# Design review: a nanobody against a Haloferax pterin cluster protein

The target is a pterin cluster protein from an unclassified Haloferax, or possibly one domain of it.

Target sequence: MTTTVEVNLTGHVRSAAGTHQVEFTFAGETLRAFLDAFFEAYDVRDLVIAEREADATTRGWARVEQPPGTWRKNPEGEQTRPYARVLVNGVFNENLDGFDTLLEDGDRVALMKPFLYCV

Starting nanobody, numbered sequentially along the chain: QVQLVESGGGLVQAGGSLRLSCAASGFTFPILNMAWYRQAPGKEREWVAAIDLGNGRIKYADSVKGRFTISRDNAKNTVYLQMNSLKPEDTAVYYCYVFDDDEYWGQGTQVTVSA

A model of the two together, with the target as the first chain:
């Protein structure tokens, strides 16, 4: 089966991919399947996927019970995380099922830059 | 300057209702989505509700589903959160969130629900 989503990219991810918006079709139905396919087409994996679980911004990325190193969830209004955030229809994936989040045709997946703007 | 202004918070008795507003201004591009988050004292910020402004899809956190309703006024770049059947555990600062080329958070509005 295939799924078609609208992909939005911001900041450093947008610059690296060369586009801010693209309709993308992939085999499968999970955020994980989307990302695997998307990274074959666009060279942005290193901006989205942390090398260590401790730095990850996506729930279910790794299976370690405690994060190694000094990674901390950024407080609101503080320093940005080193990796892009992934949102589905405006919801951070960690509030959903992380990489196991199911996607449907017409969903919006945003690969948001790691920097926080204050208003 | 990009600005998010929340309003509508206050003190209300359990079982009551409040309507929050989040008005966005200063954006030079179509806003893709708007969301509500909340943070109670001593707790992590948690997601409450979101609406995608492009496809119209709405999602709610399980803790508020059936009681809260998110809606929009396209003409005013404003999103509302209608909060019904309020409970003391809904007490929190409620934040508006907008994603575009970057992320933006409002300053928050206090909601206090007394027993």
């Amino acid at each position: 089966m295939t799924t078609t989503v609208e992909v939005n990219l911001t900041g450093h991810v947008r610059s690296a991919a060369g586009t801010h918006q693209v309709e993308f079709t992939f085999a499968g139905e999970t955020l994980r399947a989307f990302l695997d396919a998307f990274f074959e087409a666009y060279d942005v994996r290193d901006l989205v996927i942390a090398e260590r679980e401790a730095d990850a911004t996506t729930r279910g990325w790794a299976r370690v019970e405690q994060p190694p190193g000094t990674w901390r969830k950024n407080p609101e209004g503080e320093q940005t995380r080193p990796y892009a955030r992934v949102l589905v229809n405006g919801v951070f994936n960690e509030n959903l099922d992380g990489f196991d989040t199911l996607l449907e045709d017409g969903d919006r997946v945003a690969l948001m830059k790691p920097f926080l703007y204050c208003v | 300057q990009v600005q998010l202004v929340e309003s509508g918070g206050g003190l209300v008795q359990a079982g009551g209702s409040l309507r929050l507003s989040c008005a966005a201004s200063g954006f030079t591009f179509p806003i893709l989505n708007m969301a509500w988050y909340r943070q109670a004292p001593g707790k992590e910020r948690e997601w409450v509700a979101a609406i995608d402004l492009g496809n119209g899809r709405i999602k709610y956190a399980d803790s508020v589903k059936g009681r809260f309703t998110i809606s929009r006024d396209n003409a005013k770049n404003t999103v509302y959160l209608q909060m019904n059947s309020l409970k003391p555990e809904d007490t929190a600062v409620y934040y508006c969130y907008v994603f575009d080329d970057d992320e933006y958070w409002g300053q928050g509005t206090q909601v206090t629900v007394s027993a």

Every structure here is a prediction, and every outcome is computed rather than measured.

## 1. Position 32

The substitution L to F at position 32, in CDR1, is disfavored by the calculation. Binder L32 rests against target R108, whereas the F32 variant cannot be placed confidently on the target. The ring may be too bulky for this site. The starting sequence remains the working design.

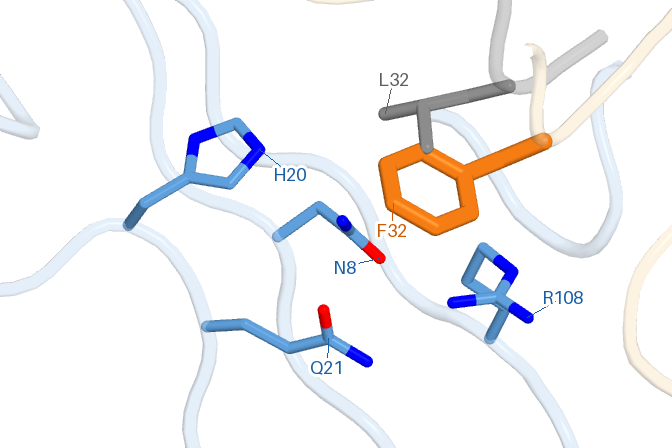
L to F at position 32, with the old side chain gray, the new one orange, and target N8, H20, Q21 and R108 blue. Throughout, dashed lines are the polar contacts of just the one model drawn; the description keeps to bonds found in a majority of the models.

## 2. Position 58

Changing I to T at position 58, in CDR2, is far inferior by the score and is dropped. Binder I58 has no consistent target contact, yet the variant has no reliable binding pose. The contacts do not explain this, though isoleucine may support the nanobody's own structure.

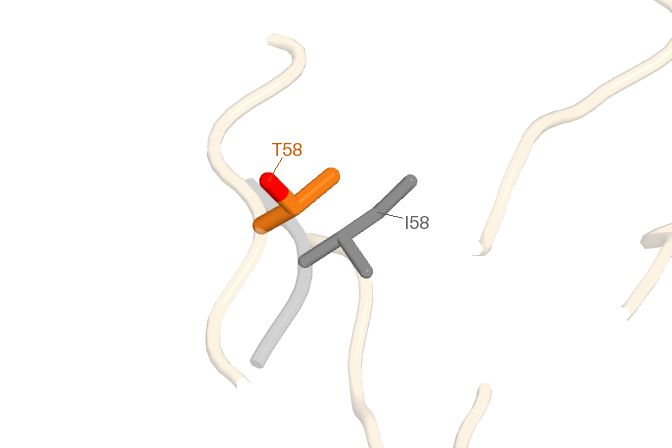
I to T at position 58, with no target residue near enough to draw.

## 3. Position 102

With D to M at position 102, in CDR3, the score is essentially unchanged. Binder D102 forms a salt bridge with target K113, while methionine finds no lasting partner, so the bridge appears dispensable. The working design keeps aspartate.

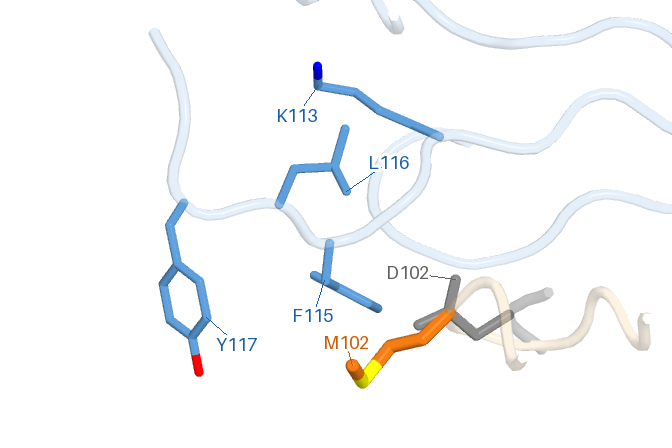
D to M at position 102, near target K113, F115, L116 and Y117.

## 4. Positions 32, 33 and 53

Together, L to N at position 32, N to S at position 33 and L to T at position 53 are strongly favored by the calculation. Binder N32 still lies against target R108, and its amide adds a hydrogen bond to it. Binder N33 sits against target G90, which the smaller serine only grazes. Position 53 has no persistent contact before or after. The gain cannot be assigned to one substitution, and all three enter the working design.

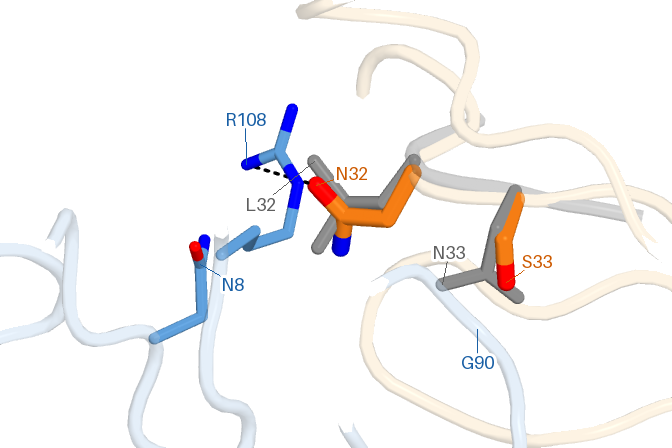
L to N at position 32 and N to S at position 33, with target N8, G90 and R108.

## 5. Positions 57, 97 and 103

A variant with R to K at position 57, Y to F at position 97 and E to W at position 103 is predicted to bind more weakly. Binder K57 retains arginine's links to target D105 and D107 and adds a salt bridge to E104. Binder F97, like tyrosine, meets target F92. Binder position 103 trades target M112 for R85 and P114, while binder F99 loses target T10. A disturbed CDR3 may outweigh the extra bridge, and none of the three is kept.

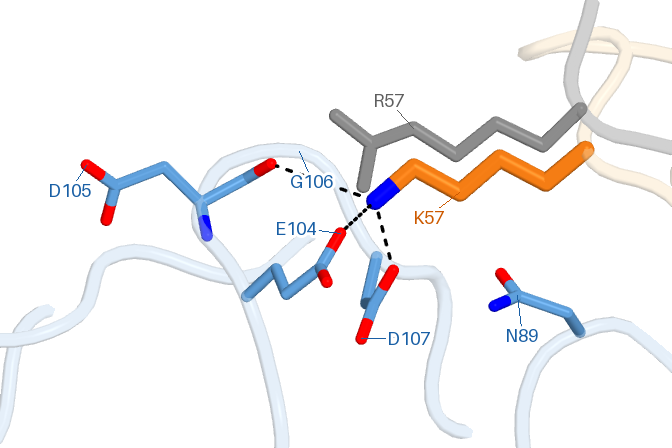
R to K at position 57, with target N89, E104, D105, G106 and D107.

## 6. Positions 54, 97 and 102

Combining G to F at position 54, Y to W at position 97 and D to S at position 102 is superior by the score. Binder F54 lies against target R108, which glycine hardly reaches, and binder N55 also gains contact there. The larger ring of binder W97 covers target L87 as well as F92. Binder position 102 goes from brushing target M112 to packing against C118. Broader nonpolar contact plausibly helps, and all three are carried forward.

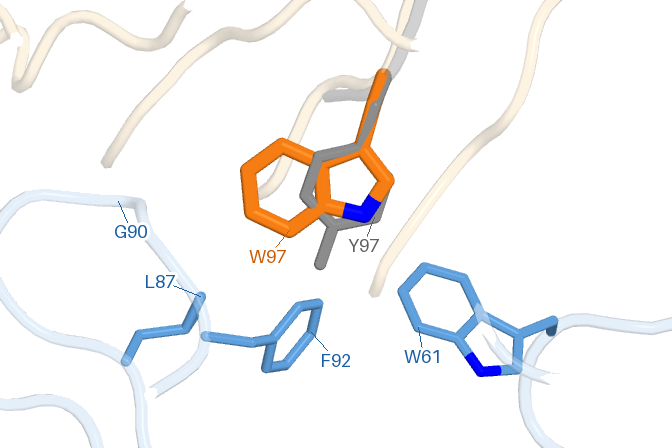
Y to W at position 97, with the old binder laid onto the new pose beside target W61, L87, G90 and F92.

## 7. Position 99

The calculation strongly disfavors F to D at position 99. Binder F99 fits against target T10, L87, A110 and M112, but aspartate yields no dependable pose. Replacing a ring with a charge on this largely nonpolar patch is the likely cause, and phenylalanine stays.

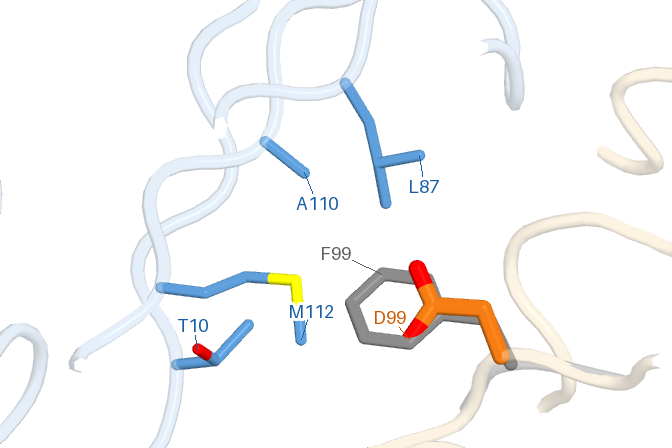
F to D at position 99, laid onto the earlier design's pose with target T10, L87, A110 and M112.

## 8. Positions 52, 54 and 101

Substituting D to S at position 52, F to I at position 54 and D to Q at position 101 gives much weaker predicted binding. In the working design, binder D52 and F54 both contact target R108, the aspartate through a salt bridge, and binder D101 pairs with target R14. The variant has no confident placement, perhaps because both acidic partners are gone, and it is set aside.

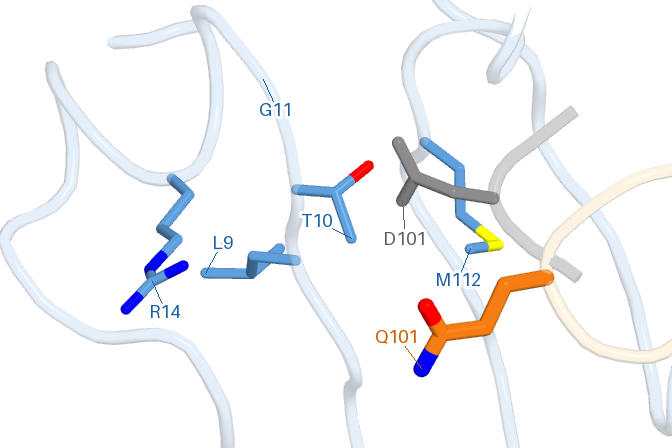
D to Q at position 101, with target L9, T10, G11, R14 and M112.

## 9. Position 102

Reverting S to D at position 102 leaves the score about level. The contact with target C118 disappears, while binder K59 picks up target V91. As in variant 3, this position seems tolerant. Serine is retained.

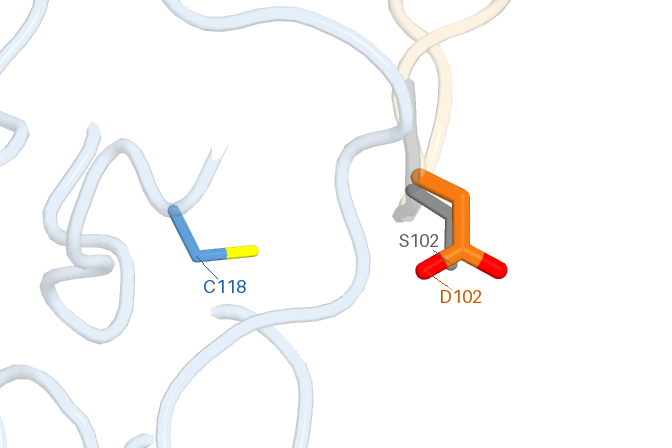
S to D at position 102, beside target C118.

## 10. Positions 54, 58 and 97

The combination of F to G at position 54, I to T at position 58 and W to Y at position 97 is far inferior by the score. It replaces the rings that meet target R108, L87 and F92, and no reliable pose emerges. Binder T58 is damaging by itself in variant 2, so the lost rings need not be the whole cause. The working design stands.

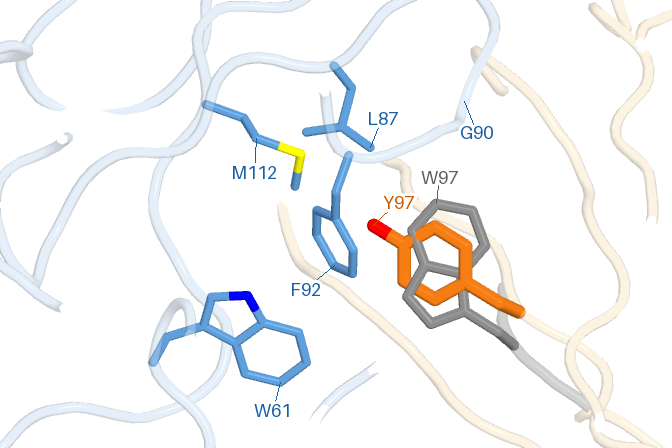
W to Y at position 97, with target W61, L87, G90, F92 and M112.

## 11. Position 32

With N to L at position 32, the nanobody is predicted to bind more tightly. In the working design, binder N32 now hydrogen-bonds to target N8, whereas leucine nestles against both N8 and R108. Binder F29 also gains target R14 and H20, and binder D101 adds a backbone-to-backbone hydrogen bond with target G11.

Leucine may seat the loops better, and it is carried forward. This suggests that position 33 or 53 drives the gain in variant 4, although the surrounding sequence differs.

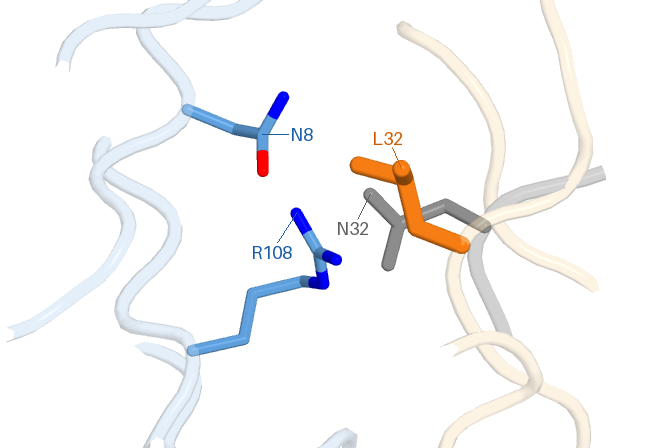
N to L at position 32, with target N8 and R108.

## 12. Position 97

On its own, W to Y at position 97 is heavily disfavored by the calculation. Tyrosine holds on to target F92 but loses L87, which suggests that the broader indole matters because it spans both hydrophobic residues. Tryptophan stays.

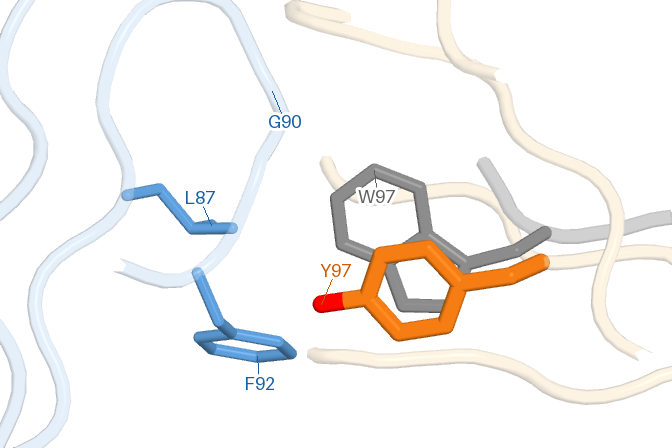
W to Y at position 97, with target L87, G90 and F92.

## 13. Position 101

The variant with D to T at position 101 is predicted to bind far more weakly. Binder D101 contacts target T10, hydrogen-bonds to the G11 backbone and forms a salt bridge with R14. Threonine merely skims target T10 and H20. Binder F29 also loses target R14 and H20, though binder K59 gains target V91. The carboxylate appears to anchor this region and is retained.

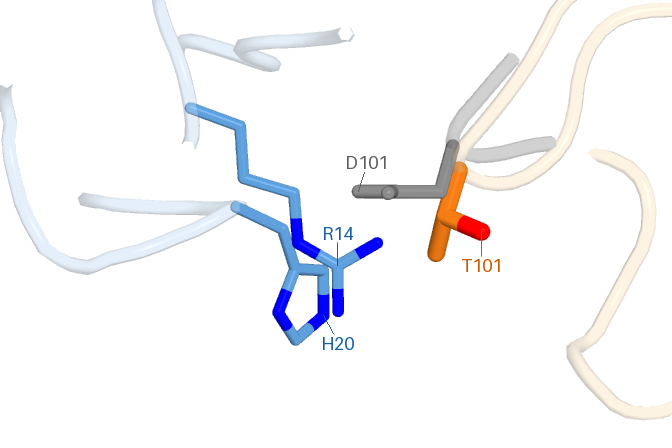
D to T at position 101, with the old binder laid onto the new pose beside target R14 and H20.

## 14. Positions 54, 57 and 59

Taken together, F to S at position 54, R to E at position 57 and K to R at position 59 are greatly inferior by the score. Binder S54 replaces ring packing with a hydrogen bond to target R108, and binder position 59 shifts from target L96 to V91. Binder E57 hydrogen-bonds to target N89, but loses the D105 backbone and puts a negative charge near D107, arginine's salt-bridge partner. Repulsion is a plausible contributor, though it is not isolated. None is adopted.

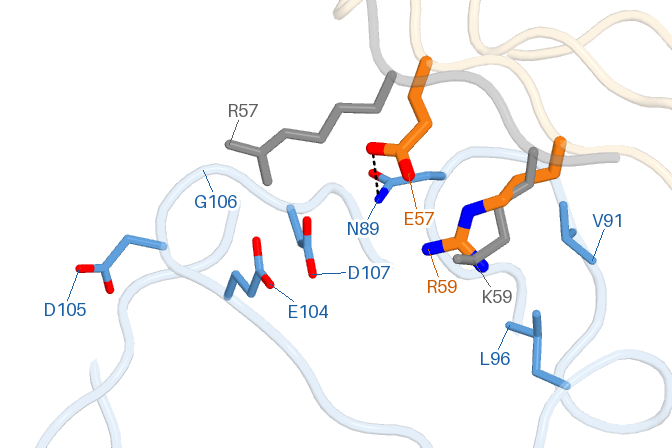
R to E at position 57 and K to R at position 59, with target residues including N89, V91, L96, D105 and D107.

## 15. Positions 55, 99 and 100

Introducing N to K at position 55, F to Y at position 99 and D to Y at position 100 is strongly disfavored by the calculation. Binder N55 hydrogen-bonds to target N89 and the G106 backbone, binder F99 occupies the nonpolar patch, and binder D100 only brushes target T10 and H20. The variant cannot be positioned reliably and is discarded. Lost hydrogen bonds or a buried hydroxyl could be responsible.

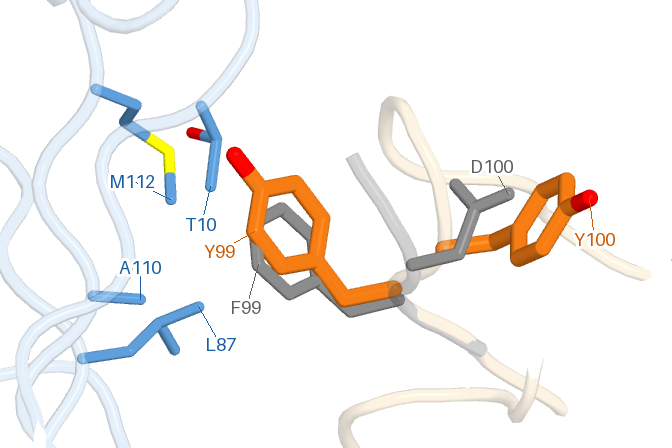
F to Y at position 99 and D to Y at position 100, laid onto the earlier design's pose with target T10, L87, A110 and M112.

## 16. Positions 51, 55 and 59

With I to V at position 51, N to I at position 55 and K to H at position 59, predicted binding is much weaker. Binder V51 loses a marginal contact with target N89, and binder H59 meets target V91 instead of L96. Binder I55 makes neither of asparagine's hydrogen bonds. Binder D52, R57 and D101 each lose an interaction too, suggesting a wider loosening. Losing binder N55 is a reasonable but unproven cause, and the working design is unchanged.

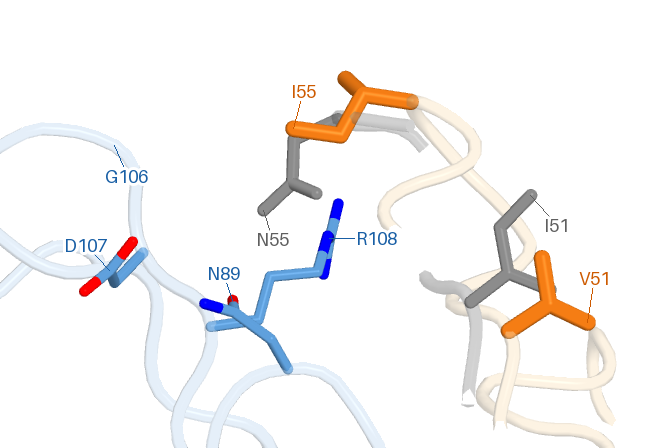
N to I at position 55 and I to V at position 51, with target N89, G106, D107 and R108.

## 17. Positions 29, 32 and 52

A variant carrying F to W at position 29, L to F at position 32 and D to Q at position 52 is far inferior by the score. It enlarges the side chains facing target R14, H20 and N8, removes the charge paired with target R108, and has no trustworthy pose. Crowding and the missing salt bridge may both contribute, and binder F32 is already disfavored in variant 1. These substitutions are not kept.

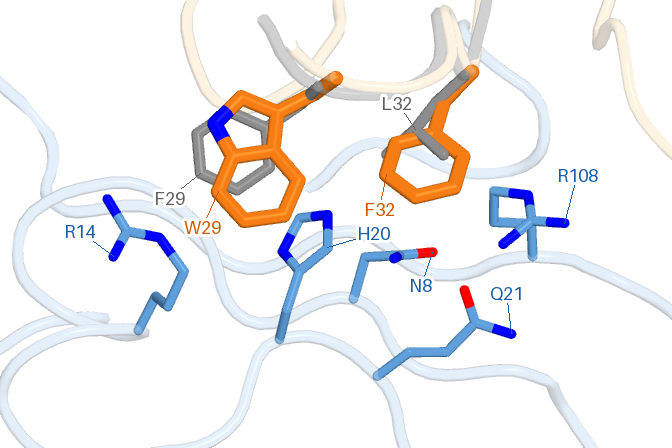
F to W at position 29 and L to F at position 32, laid onto the earlier design's pose with target N8, R14, H20, Q21 and R108.

## The final design and what the predictions favor

The best design overall is variant 11: QVQLVESGGGLVQAGGSLRLSCAASGFTFPILSMAWYRQAPGKEREWVAAIDTFNGRIKYADSVKGRFTISRDNAKNTVYLQMNSLKPEDTAVYYCWVFDDSEYWGQGTQVTVSA

It differs from the start by carrying S33, T53, F54, W97 and S102. It is far superior by the score, and its interface is predicted with confidence.

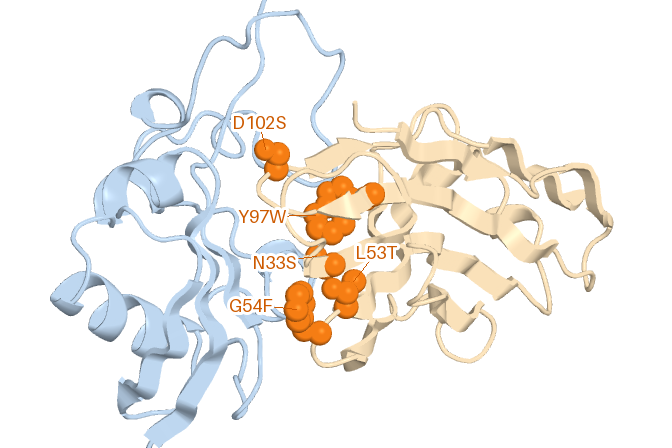
The final complex, with the target pale blue, the binder pale orange and the side chains that differ from the start as orange spheres.

The clearest preferences come from single substitutions in CDR3. The predictions favor binder W97 spanning target L87 and F92, binder F99 on the nonpolar patch around target A110 and M112, and an acidic binder D101 facing target R14 and the G11 backbone. In CDR1, they favor a medium-sized hydrophobic L32 against target N8 and R108.

In CDR2, the favored arrangement places acidic D52 and aromatic F54 against target R108, the amide of binder N55 at target N89 and G106, and a positive binder R57 at target D107. These preferences, like those for binder F29, S33 and T53, rest on combined substitutions and are less certain. Binder position 102 appears to accept varied side chains.

The predictions argue against tyrosine at binder position 97, aspartate at 99, threonine at 101, phenylalanine at 32 and probably an acid at 57. They also favor keeping binder I58, even though it makes no regular contact with the target.